# Changing a minibinder against glutathione transferase

Our target is a glutathione transferase from Amniota: MSGKPRLTYVNGRGRMESIRWLLSAAGVEFEEIFLETREQLLKLCQDGSLLFHQLPLVEIDGMKLVQCRAILSYIAGKYNLYGKDLKERALIDMYVEGISDLMQLILVFPFSPPEAKEKNLATIAEKATERYFPVFEKVRDRKDVPRKLAFTTIRNFPKSFETAWPRLSCGKPIQLGRCSAHGSHFSSGGESAFCAFWVSSAAGF

Our starting minibinder is: SPRILSLEEVQQALEEIMNDPNATVDDKVEFFKNIMRLSSATDDKEIPLDLFGIFLKFLKFVRKNNAISEDIEDSFISQF

Every structure and outcome here comes from computation, and none has been confirmed by experiment.

## Round 1: p.Lys45Leu + p.Pro48Leu

The predicted effect of p.Lys45Leu + p.Pro48Leu on affinity is beneficial. In the binder's third helix, Lys45 makes a backbone hydrogen bond to target Gln54. Leu45 instead rests against target Cys45 and His53, a surface that plausibly suits a nonpolar side chain. Leu48 only grazes His53, though removing proline may help the helix. Either change could be responsible, and both enter our baseline, the best design so far.

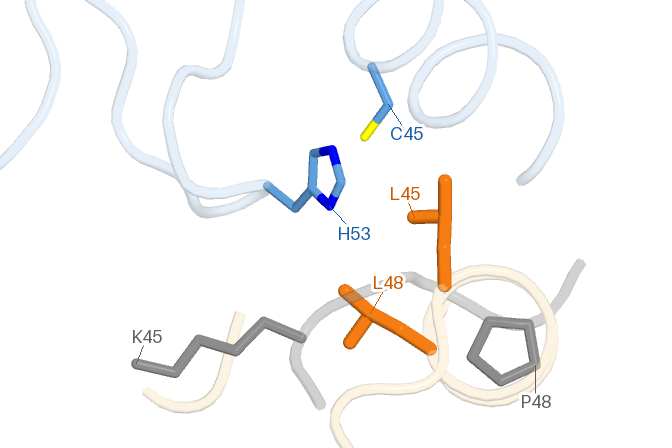
Here are p.Lys45Leu + p.Pro48Leu near target Cys45 and His53, with the old binder overlaid on the new pose, old side chains gray, new ones orange and target residues blue. Dashes in these pictures mark polar contacts in a single prediction; some don't hold up in repeat predictions, and the text doesn't count them.

## Round 2: p.Leu49Ala + p.Ala67Leu + p.Asp74Asn

Carrying p.Leu49Ala + p.Ala67Leu + p.Asp74Asn, the modelled complex appears more stable than the baseline. Ala49 still touches target Arg38 and Leu42 but leaves Leu41. In the fourth helix, Asn74 trades a salt bridge with target Arg13 for a hydrogen bond to the target's Phe205 backbone. Loop position 67 makes no lasting contact either way.

The binder also shifts, bringing its second-helix Val29 and Phe32 onto target Phe111 and its Asp26 into a salt bridge with target Lys117. That may explain the gain. We carry all three changes forward.

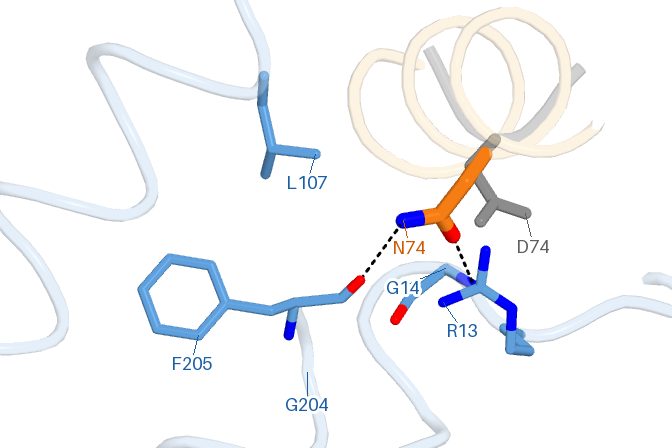
We see p.Asp74Asn among target Arg13, Gly14 and Phe205.

## Round 3: p.Phe76Val + p.Ser78Leu

With p.Phe76Val + p.Ser78Leu, predicted binding weakens sharply. Valine loses the contact that Phe76 makes with target Phe111, while the bulkier Leu78 lies against target Gly14 and Arg15 instead of Leu107. The binder shifts, and its Val29 and Phe32 also leave Phe111, so poorer cover of that ring is a likely cost. We keep the baseline.

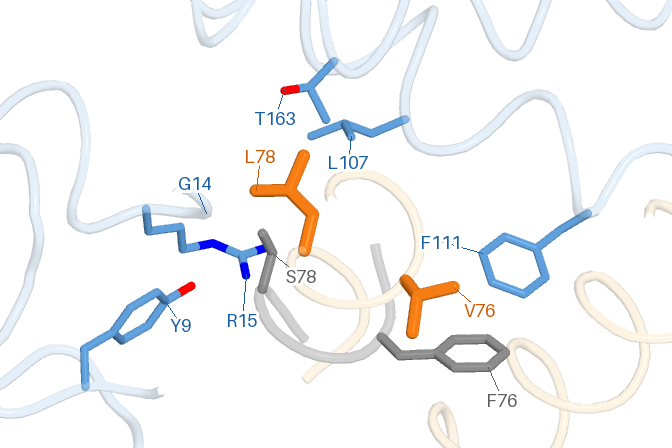
This view shows p.Phe76Val + p.Ser78Leu with target Arg15, Leu107 and Phe111.

## Round 4: p.Leu45Gln + p.Glu46Gln

The computed affinity of the p.Leu45Gln + p.Glu46Gln variant comes out even with the baseline. Gln45 swaps nonpolar contact for a hydrogen bond to target His53. Gln46 loses the salt bridge to target Arg38 but hydrogen-bonds to it and touches target Leu42. These exchanges seem to balance, and neither change is kept.

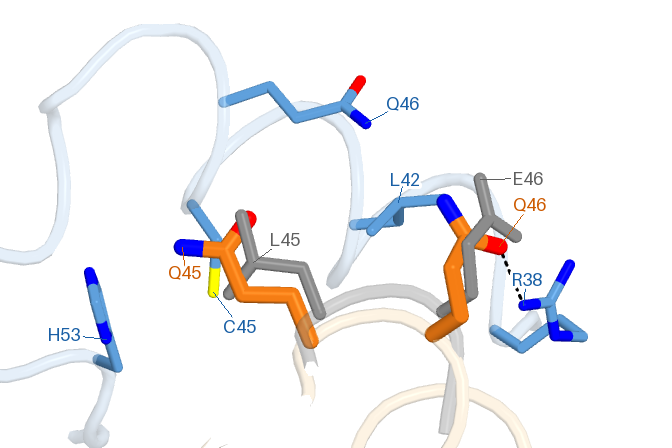
Target Arg38, Leu42 and His53 surround p.Leu45Gln + p.Glu46Gln.

## Round 5: p.Gly53Ala + p.Arg63Tyr

The expected effect of p.Gly53Ala + p.Arg63Tyr on affinity is strongly detrimental. The variant cannot be placed reliably, so we reason from the baseline, which stays. There, third-helix Arg63 hydrogen-bonds to the target's Asn11 backbone, and Gly53 brushes target Arg38. Tyrosine may miss that bond, or alanine may crowd the interface.

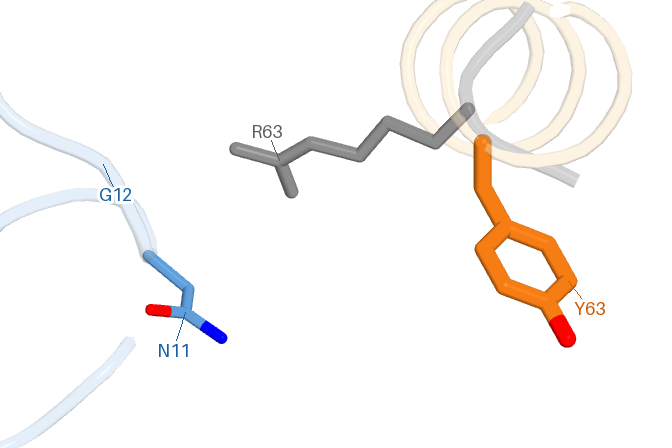
Overlaid on the baseline pose, p.Arg63Tyr appears beside target Asn11 and Gly12.

## Round 6: p.Asp71Glu + p.Asn74Val

Carrying p.Asp71Glu + p.Asn74Val, the predicted complex appears as stable as the baseline. Glu71 keeps the hydrogen bond to the target's Lys159 backbone. Val74 still leans on target Arg13 but loses asparagine's bonds to target Gly14 and Phe205, suggesting those are dispensable. The baseline stands.

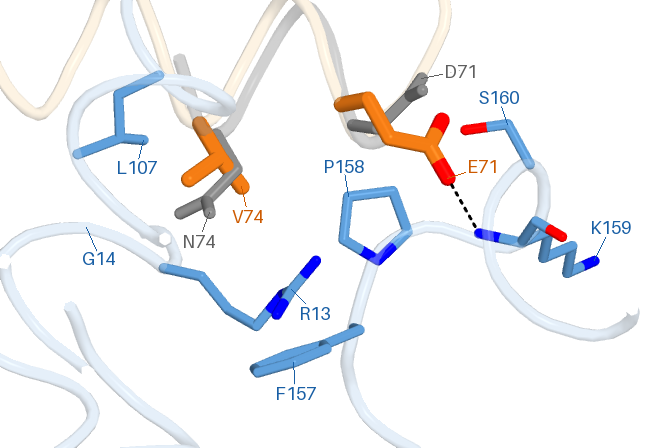
Here are p.Asp71Glu + p.Asn74Val near target Arg13, Pro158 and Lys159.

## Round 7: p.Phe52Asp + p.Glu70Tyr

With p.Phe52Asp + p.Glu70Tyr, modelled binding weakens greatly, and no trustworthy arrangement emerges. In the baseline, Phe52 nestles among target Val10, Leu35, Thr37, Leu41 and Leu55, where burying a charge is probably costly. Tyrosine also cannot reproduce Glu70's salt bridge with target Arg13. We discard both changes.

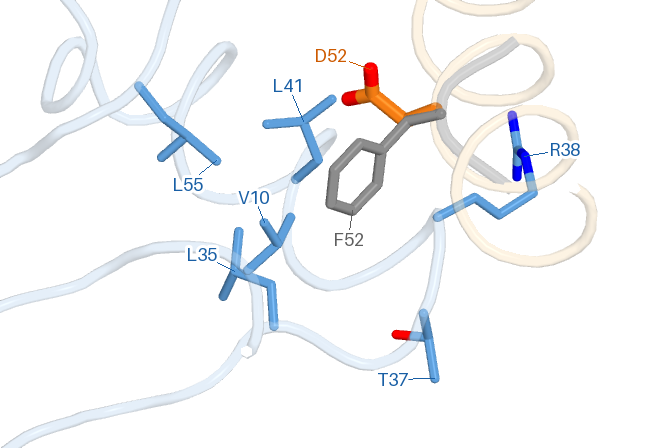
On the baseline pose, p.Phe52Asp is drawn among target Val10, Leu35, Leu41 and Leu55.

## Round 8: p.Arg63Val + p.Glu70Ile + p.Ile72Val

The predicted affinity of the p.Arg63Val + p.Glu70Ile + p.Ile72Val variant comes out far behind the baseline. Its placement is uncertain, but nonpolar side chains cannot supply Arg63's hydrogen bond to target Asn11 or Glu70's pairing with target Arg13. Shortening Ile72 may also loosen its contact with target Pro110. None is retained.

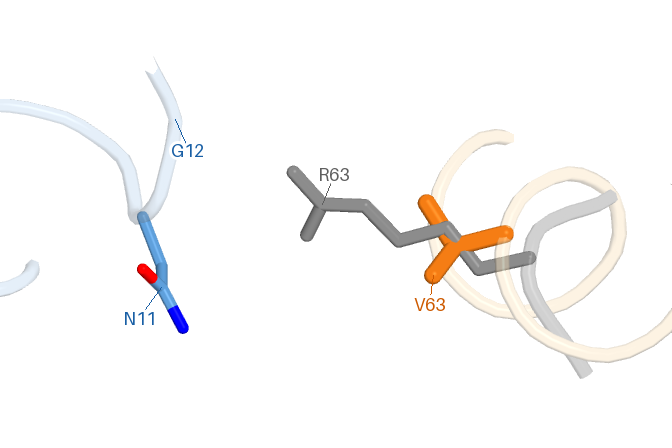
We see p.Arg63Val superimposed on the baseline pose by target Asn11 and Gly12.

## Round 9: p.Arg63Phe + p.Gln79Thr

The computed effect of p.Arg63Phe + p.Gln79Thr on affinity is severely detrimental, leaving no dependable pose. A phenyl ring has no hydrogen-bond donor for target Asn11, and threonine may not reach target Phe111 as Gln79 does. We stay with the baseline.

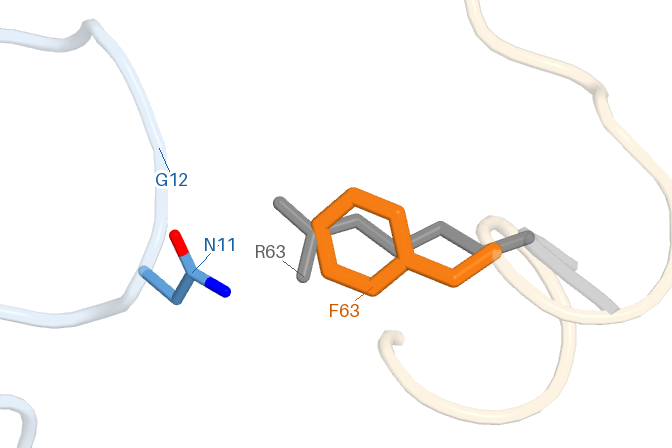
Target Asn11 and Gly12 accompany p.Arg63Phe, overlaid on the baseline pose.

## Round 10: p.Arg63His + p.Phe76His

Carrying p.Arg63His + p.Phe76His, the modelled complex appears far less stable than the baseline. The binder sits differently: His63 leaves target Asn11 to hydrogen-bond with target Glu130, and His76 loses hold of target Phe111. Histidine may be too short at one site and too polar at the other. We drop both.

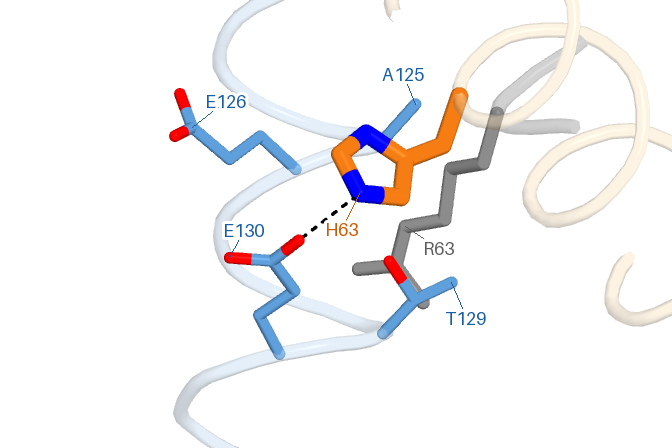
With the old binder overlaid on the new pose, p.Arg63His appears by target Ala125, Glu126, Thr129 and Glu130.

## Round 11: p.Glu46Asp + p.Ala49Tyr + p.Phe76Met

With p.Glu46Asp + p.Ala49Tyr + p.Phe76Met, binding is predicted to weaken greatly, and the binder's position is unresolved. Asp46 preserves the charge facing target Arg38, but tyrosine may overfill Ala49's space by target Arg38 and Leu42. Methionine also removes an aromatic partner of target Phe111. The baseline remains.

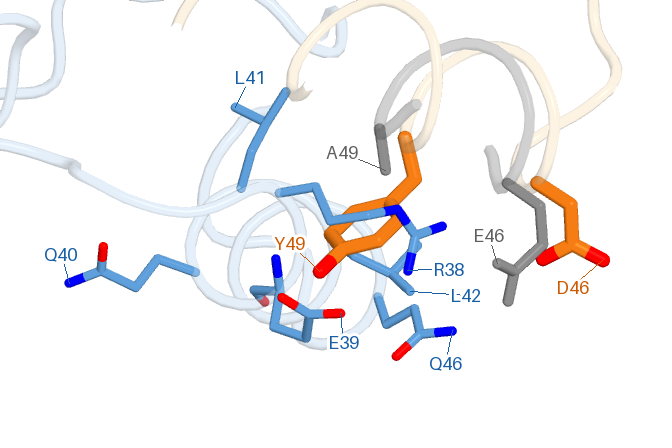
On the baseline pose, p.Glu46Asp + p.Ala49Tyr are shown with target Arg38, Leu41 and Leu42.

## Round 12: p.Ala49Leu + p.Asn74Asp

The expected affinity of the p.Ala49Leu + p.Asn74Asp variant comes out behind the baseline. These reversions restore the contact with target Leu41 and the salt bridge with target Arg13, yet binder Glu46 loses its backbone hydrogen bond to target Arg38. Perhaps leucine holds the third helix less snugly. We keep Ala49 and Asn74, which help as a pair, without knowing the share of each.

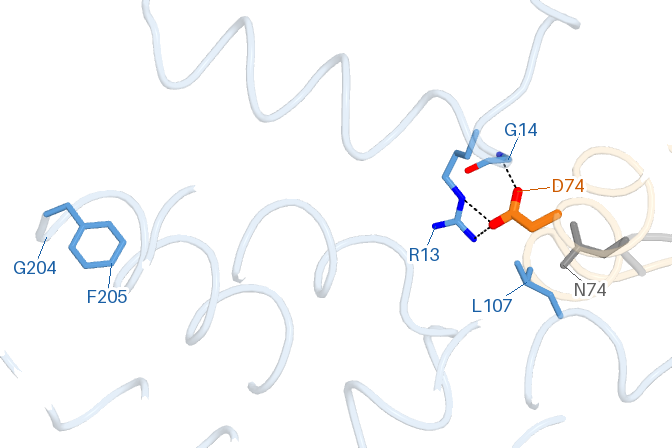
This view shows p.Asn74Asp with target Arg13, Gly14 and Phe205.

## Round 13: p.Glu46Arg + p.Asp50Asn

The predicted effect of p.Glu46Arg + p.Asp50Asn on affinity is strongly detrimental. Both original acids form salt bridges with target Arg38. Asn50 offers only a hydrogen bond, and Arg46, just skimming target Leu42, brings a like charge. Lost attraction is a likely cause, and we keep neither change.

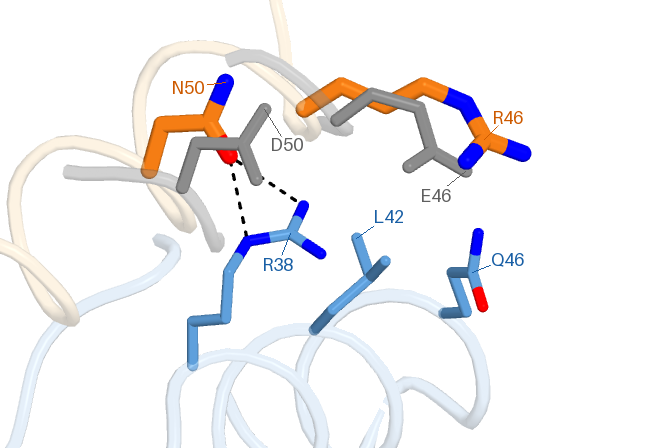
Here are p.Glu46Arg + p.Asp50Asn beside target Arg38 and Leu42.

## Round 14: p.Glu46Gly + p.Ala49Asn

Carrying p.Glu46Gly + p.Ala49Asn, the computed complex appears much less stable than the baseline. Gly46 lets go of target Arg38 and may loosen the helix, while Asn49 meets target Leu41 instead of Arg38 and Leu42. Farther away, binder Val29 and Phe32 slip off target Phe111. The baseline is unchanged.

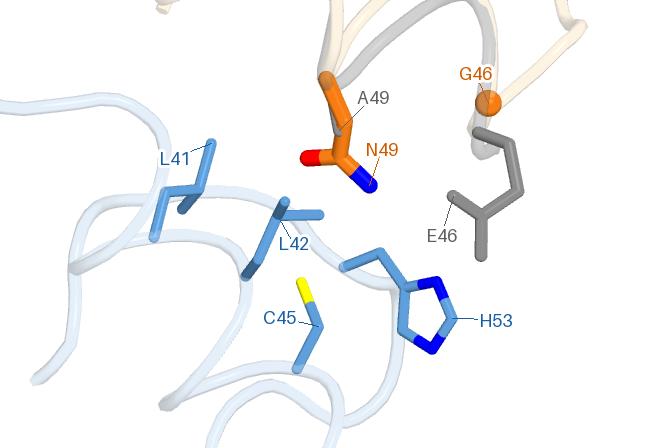
We see p.Glu46Gly + p.Ala49Asn near target Leu41 and Leu42, with the old binder overlaid on the new pose.

## Round 15: p.Glu46Asp + p.Glu70Asp

With p.Glu46Asp + p.Glu70Asp, predicted binding holds steady. The shorter acids keep their salt bridges to target Arg38 and Arg13 respectively, so exact length seems unimportant. This also points to Tyr49 or Met76 as the likelier trouble in round 11. With no gain, we retain the baseline.

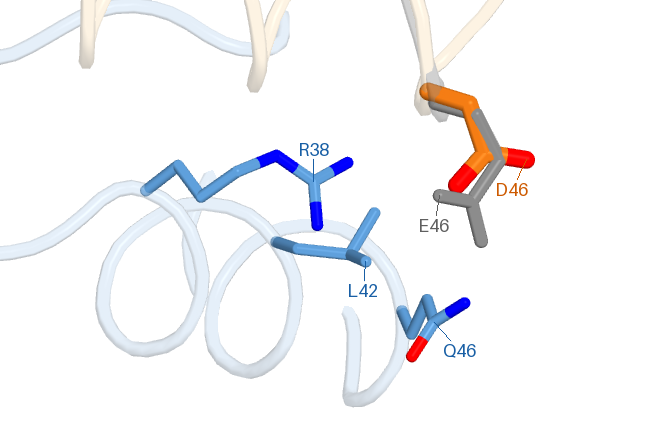
Target Arg38, Leu42 and Gln46 are drawn around p.Glu46Asp.

## Round 16: p.Phe32Val + p.Phe76Tyr + p.Ser78Asp

The modelled affinity of the p.Phe32Val + p.Phe76Tyr + p.Ser78Asp variant comes out far behind the baseline. Tyr76 still meets target Phe111, and Asp78 exchanges a backbone hydrogen bond to target Arg15 for a salt bridge. But binder Val32 and Val29 lose Phe111, and binder Asp26 loses target Lys117, which may outweigh the new charge pair. We set these changes aside.

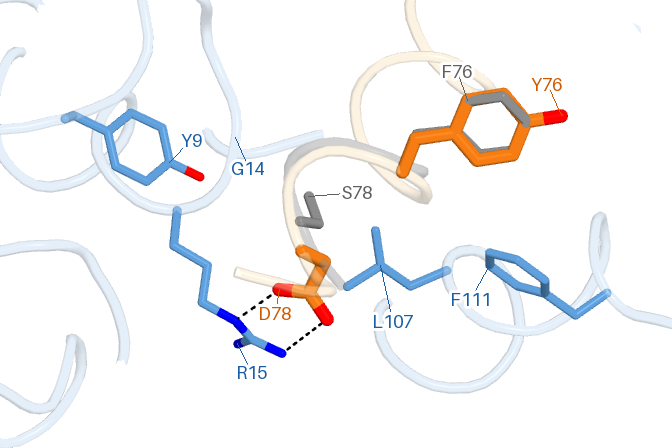
This view shows p.Phe76Tyr + p.Ser78Asp with target Arg15, Leu107 and Phe111.

## What this target wants

The best design comes from round 2 and is predicted to bind far better than the start. It carries p.Lys45Leu + p.Pro48Leu + p.Leu49Ala + p.Ala67Leu + p.Asp74Asn.

Its sequence is: SPRILSLEEVQQALEEIMNDPNATVDDKVEFFKNIMRLSSATDDLEILADLFGIFLKFLKFVRKNNLISEDIENSFISQF

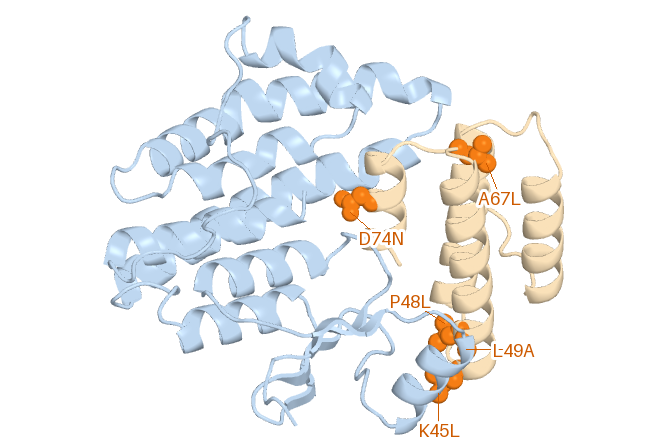
The whole complex shows the target in pale blue, the binder in pale orange and side chains that differ from the start as orange spheres.

Because changes always come in groups, preferences at single positions are inferences. The predictions favor binder Phe52 in the hydrophobic patch around target Val10 and Leu41, and binder Val29, Phe32 and Phe76 around target Phe111. They favor acids at binder positions 46 and 50 facing target Arg38, an acid at 70 facing target Arg13, and Arg63 reaching the target's Asn11 backbone. Small residues seem to suit binder positions 49 and 78, while 45, 71 and 74 allow some variety, and 46 tolerates glutamine.

The predictions argue against a charge at binder position 52, bulk at 49, and arginine or glycine at 46. Every variant replacing binder Arg63 or Phe76 fares far worse, and an added salt bridge is no guarantee of better predicted binding.